Mutating a minibinder against a bacterial YdhG-like protein

The target is a bacterial YdhG-like domain-containing protein, or possibly one domain of it: MNQDLQEYINTYGADIQNLFTELRKLIFQSVSTEIDKELWAKLPSFYVGKNFIRIIPFKDHINIEASAIMEHKKELDNFKLTPRGMLQLYAHQAIPYNVLQTILKKTLAG

The starting binder is a 70-residue miniprotein: MSERIRELLRRVVVADNREGKEILKEIEREFPEELESAMKEVLEEEADKDTEEAAILKNFAETALAKLSQ

The site spans the target's strand residues D36, E38, W40, L43, S45, Y47, F52, R54, I56 and N63, and its loop residues A41, K42, G49, K50, F58, T82, R84 and M86. The binder meets it with helix 2, the preceding loop and helix 4. All structures and effects here are computed predictions, not measurements. Each step mutates the running best, initially the starting binder, and is compared with it.

What happens when helix 2 takes N to F at position 17 together with K to N at position 21? The predicted effect is strongly negative. The binder's N17 hydrogen-bonds to the target's S45, R54 and L43 backbone, its K21 forms a salt bridge with the target's E38, and both rest against the target's W40. Phenylalanine cannot make those side-chain bonds and asparagine has no charge, but the variant has no reliable pose and neither mutation can be singled out.

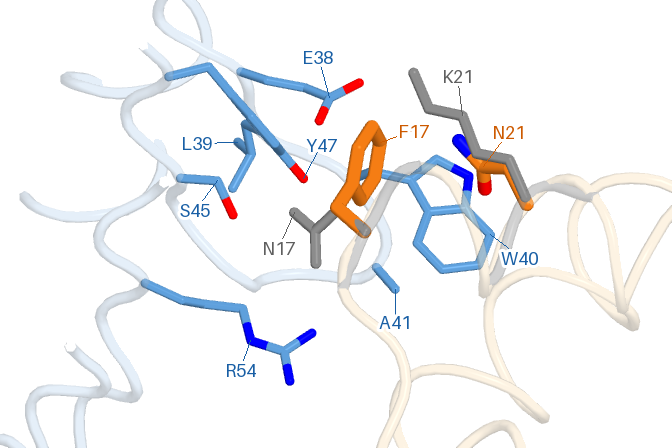
N to F at 17 and K to N at 21, overlaid on the earlier pose near E38, W40, S45, Y47 and R54, with old side chains gray, new ones orange and target residues blue. Dashes in these pictures mark polar contacts in a single prediction; the text counts only contacts that most of the models share.

How does R to E at position 18, also in helix 2, fare? It is computed to be highly unfavorable. The arginine pairs with the target's D36, lies against Y47 and hydrogen-bonds to the G49 backbone. The variant cannot be placed with confidence, plausibly because glutamate brings a negative charge toward D36.

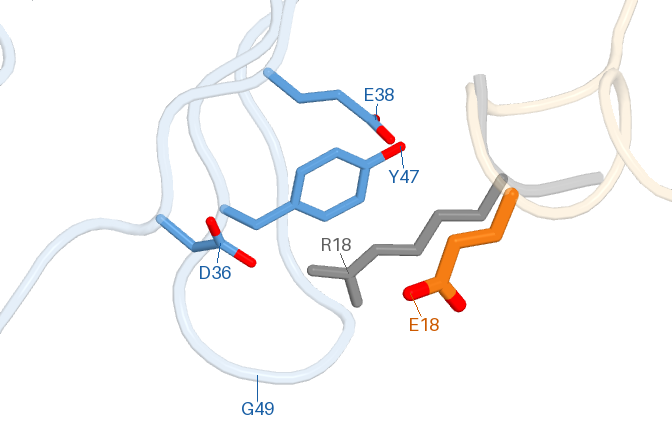
R to E at 18, overlaid on the earlier pose beside the target's D36, E38, Y47 and G49.

What does E to Y at position 52, in helix 4, do? The predicted effect is large and negative. The glutamate hydrogen-bonds to the target's N63 and T82 and fits against R84 and M86. No dependable pose emerges with tyrosine, whose ring may be too bulky for this partly polar spot.

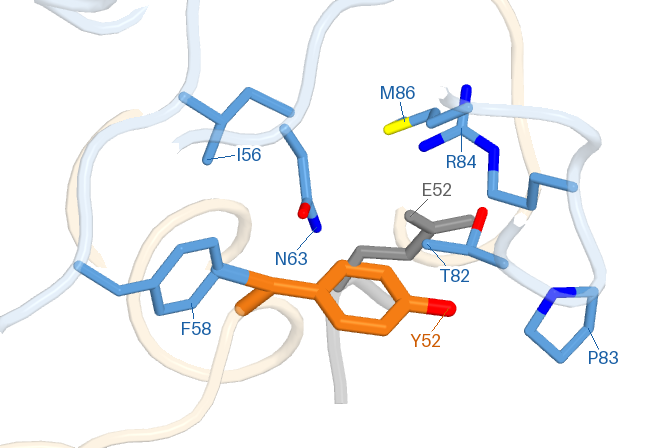
E to Y at 52, with the target's N63, T82, R84 and M86.

What follows from G to Y at position 20, in helix 2? This is computed to be very unfavorable. The glycine only grazes the target's W40. The variant's placement is uncertain, but a large ring could crowd W40 and keep the helix from settling.

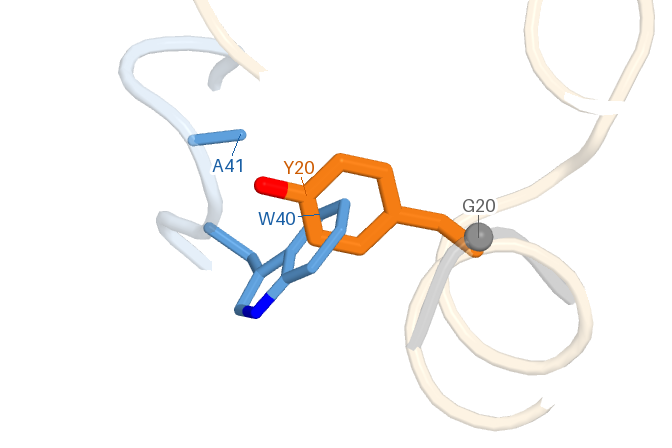
G to Y at 20, overlaid on the earlier pose near the target's W40 and A41.

And I to L at position 56, in helix 4? The predicted effect is sharply negative, so the starting binder remains the running best. The binder's I56 nestles against the target's own I56. Leucine is equally large and similarly hydrophobic, so its different branching may matter, though without a trustworthy pose the contacts cannot explain the loss.

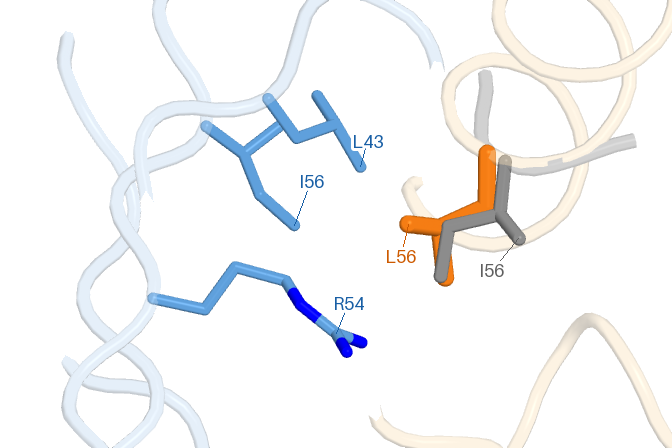
I to L at 56, with the target's L43, R54 and I56.

What comes of A to G at position 15, in the loop before helix 2? The predicted effect is positive, and the mutation is carried forward. Either residue hydrogen-bonds through its backbone to the target's R54, while the binder's V13 now reaches the target's R84. Glycine's greater backbone freedom may let the loop settle more comfortably.

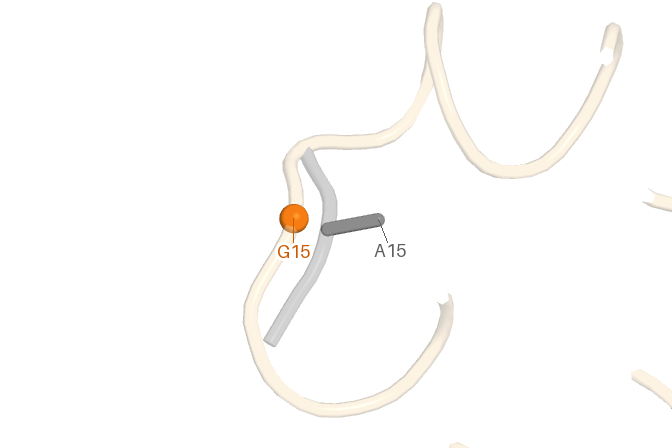
A to G at 15, with no target residue near enough to be drawn.

How does the design respond to A to V at position 55, in helix 4? The mutation is computed to be favorable and joins G15 in the running best. Alanine touches the target's F58, whereas valine reaches the target's I56 as well. The extra methyl groups probably fill out this hydrophobic patch.

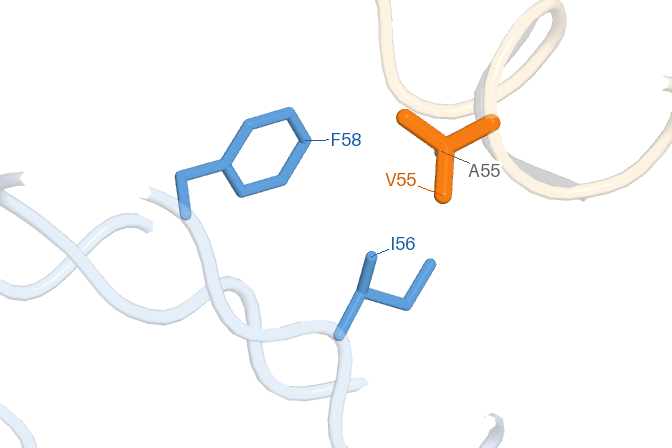
A to V at 55, beside the target's I56 and F58.

What about G to I at position 20? The predicted effect is negative. Isoleucine presses against the target's W40 and the binder's L24 gains contact with that ring, but the binder's N17 loses it. Together with the tyrosine result, this suggests that bulk here disturbs the fit around W40, even when it adds hydrophobic contact.

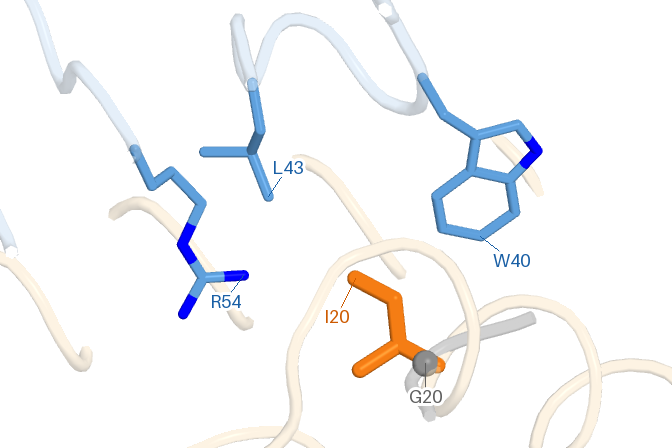
G to I at 20, with the target's W40, L43 and R54.

What is the effect of N to A at position 17? It is computed to be unfavorable. The backbone hydrogen bond to the target's Y47 survives, but the bonds to S45, R54 and the L43 backbone disappear, along with the W40 contact. Asparagine's amide can both donate and accept hydrogen bonds, which likely suits this polar cluster.

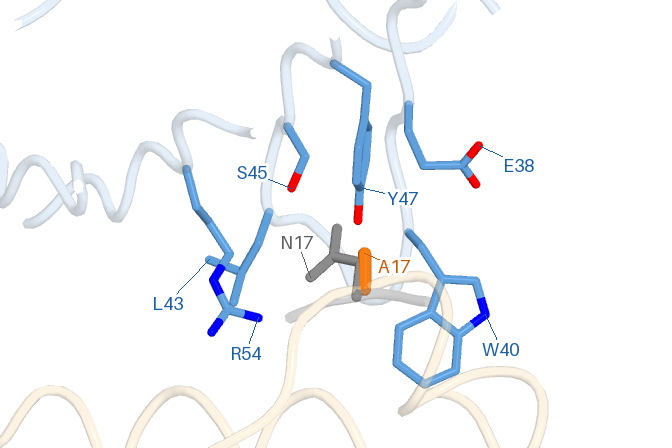
N to A at 17, among the target's W40, L43, S45, Y47 and R54.

What if K to N at position 21 is combined with E to A at position 52? The predicted effect is heavily negative. The binder's N21 makes no lasting contact, giving up the target's E38 and W40, and A52 keeps M86 but loses the hydrogen bond to T82. The binder's N59, E62 and T63 also lose interactions with the target's A41, K42 and W40, respectively. Both helices seem to loosen, and the loss cannot be divided between the mutations.

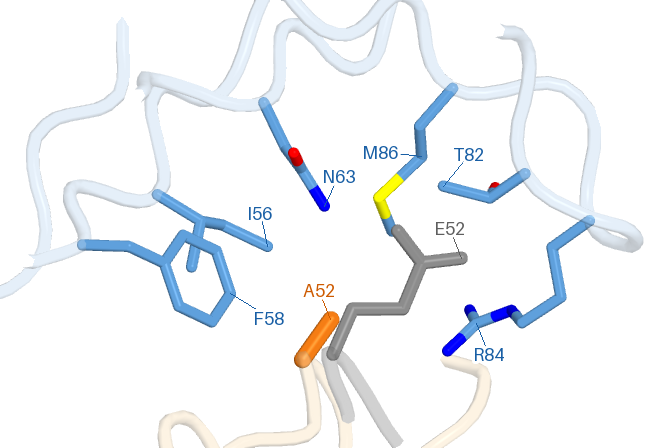
E to A at 52, with the target's N63, T82, R84 and M86.

How do E to D at position 52 and L to A at position 68, both in helix 4, fare together? They are computed to be favorable, and both enter the running best. Aspartate keeps the contacts with the target's T82 and M86, adds one with I56, and restores a hydrogen bond to N63 that the glutamate no longer makes at this stage. Position 68 has no persistent target contact either way. The shorter acid may fit better, but this step does not isolate its contribution.

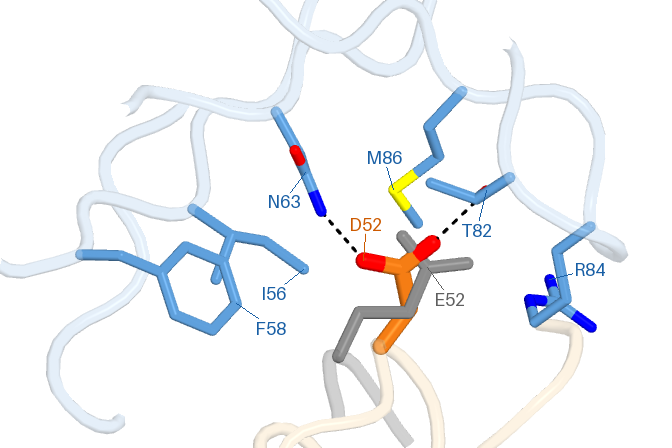
E to D at 52, with the target's I56, N63, T82 and M86.

What does V to E at position 14, in helix 1, change? The predicted effect is about neutral, and valine stays. Either side chain merely brushes the target's R84. No salt bridge appears, so an opposite charge nearby is apparently not enough.

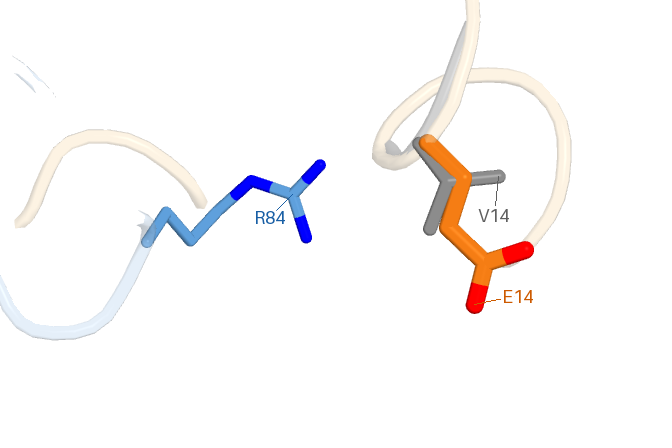
V to E at 14, near the target's R84.

How does R to S at position 18 turn out? It is computed to be strongly unfavorable. Serine loses the target's D36 and G49 and only skims Y47. The binder's N59 gains contact with the target's K42, but this seems a poor exchange for arginine's reach and charge.

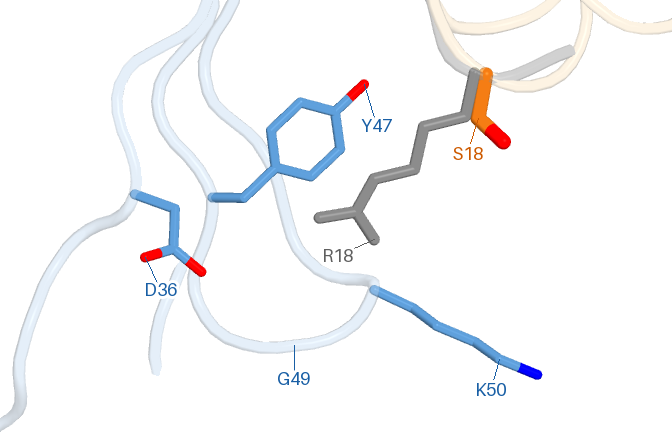
R to S at 18, with the target's D36, Y47, G49 and K50.

And R to M at the same position? The predicted effect is negative by a wide margin. Methionine still lies against the target's Y47, but the D36 salt bridge and the hydrogen bonds to Y47 and G49 are gone. Read alongside glutamate and serine, this suggests that the position needs arginine's positive, hydrogen-bonding tip as well as its length.

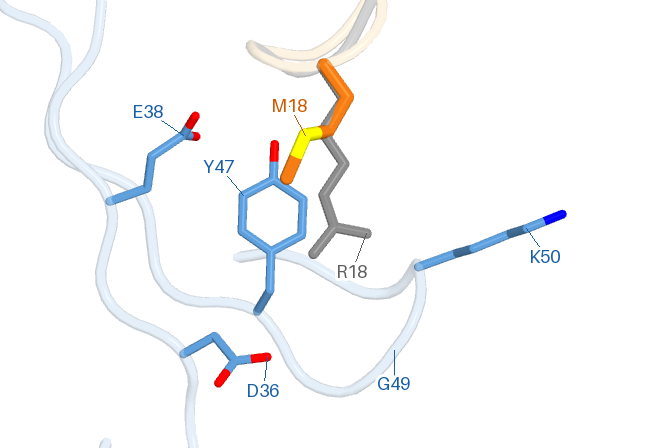
R to M at 18, with the target's D36, E38, Y47 and G49.

What results from N to E at position 59, in helix 4? The computed effect is very unfavorable. Glutamate touches the target's A41 and K42 but loses the hydrogen bond to the A41 backbone, probably because it lacks asparagine's donor group. Elsewhere, the binder's R18 gains a salt bridge to the target's E38, while N17 loses the hydrogen bond it makes to E38 in the running best.

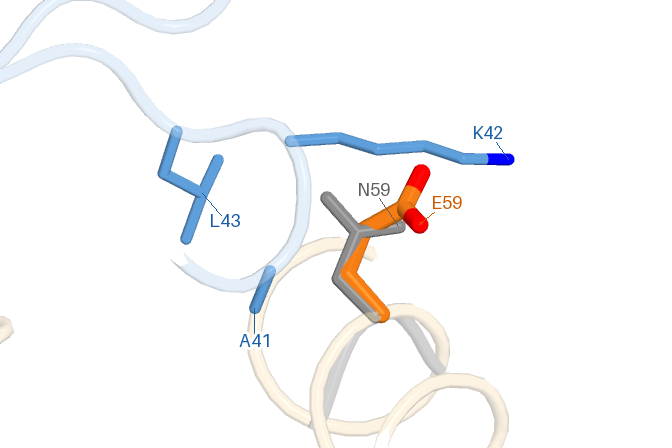
N to E at 59, beside the target's A41, K42 and L43.

What happens with K to D at position 21? The predicted effect is strongly negative. Aspartate gives up the target's E38, pairing with K37 and hydrogen-bonding to W40 instead. The binder's N17, D52 and N59 gain contacts with the target's W40, N63 and L43, but its D16 loses the hydrogen bond to Y47, N17 loses E38, and D52 sits less snugly against T82. A negative charge near E38 may shift the whole interface into a poorer arrangement.

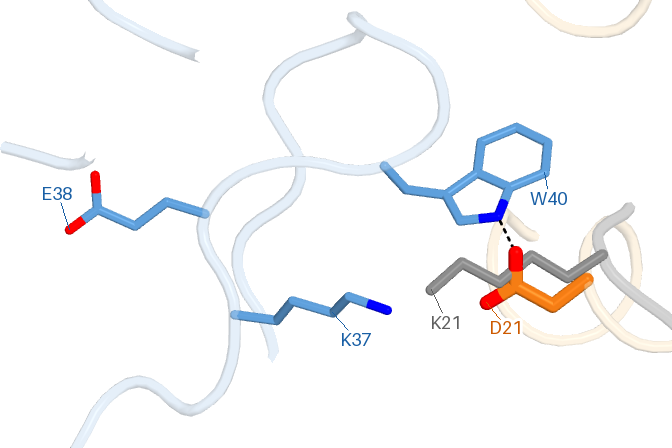
K to D at 21, with the target's K37, E38 and W40.

The best design overall carries A to G at position 15, E to D at position 52, A to V at position 55 and L to A at position 68. Their combined predicted effect is strongly positive relative to the start, and the interface is modelled with confidence.

Its sequence is: MSERIRELLRRVVVGDNREGKEILKEIEREFPEELESAMKEVLEEEADKDTDEAVILKNFAETALAKASQ

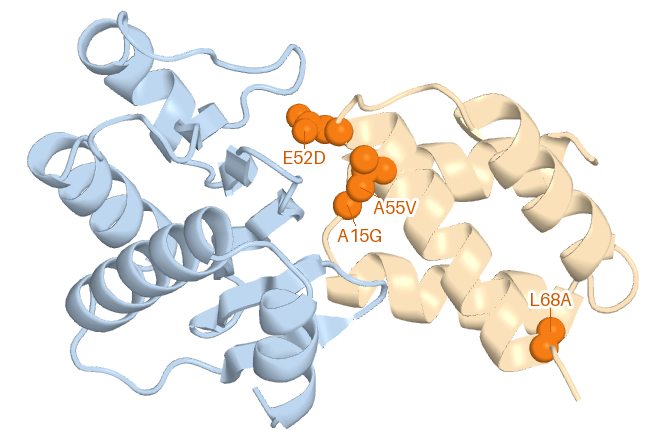
The final complex, with the target pale blue, the binder pale orange and side chains that differ from the start as orange spheres.

For this target, the predictions favor a polar, positively charged anchor on the binder's helix 2: asparagine at 17 for the target's S45, R54 and L43 backbone, arginine at 18 for D36 and Y47, and lysine at 21 for E38 and W40. Glycine is preferred at binder positions 15 and 20. On helix 4, they favor valine at 55 and isoleucine at 56 against the target's I56 and F58 patch, and asparagine at 59 for the A41 backbone. An acid at 52 suits the target's N63 and T82, with aspartate in the best design, though it is tested only alongside alanine at 68. The binder's D16, E53, F60, E62 and T63 also make contact but are never varied. The predictions argue against bulk at 20, tyrosine at 52, leucine at 56, acids at 18, 21 or 59, and trading the hydrogen-bonding side chains at 17 and 18 for nonpolar ones.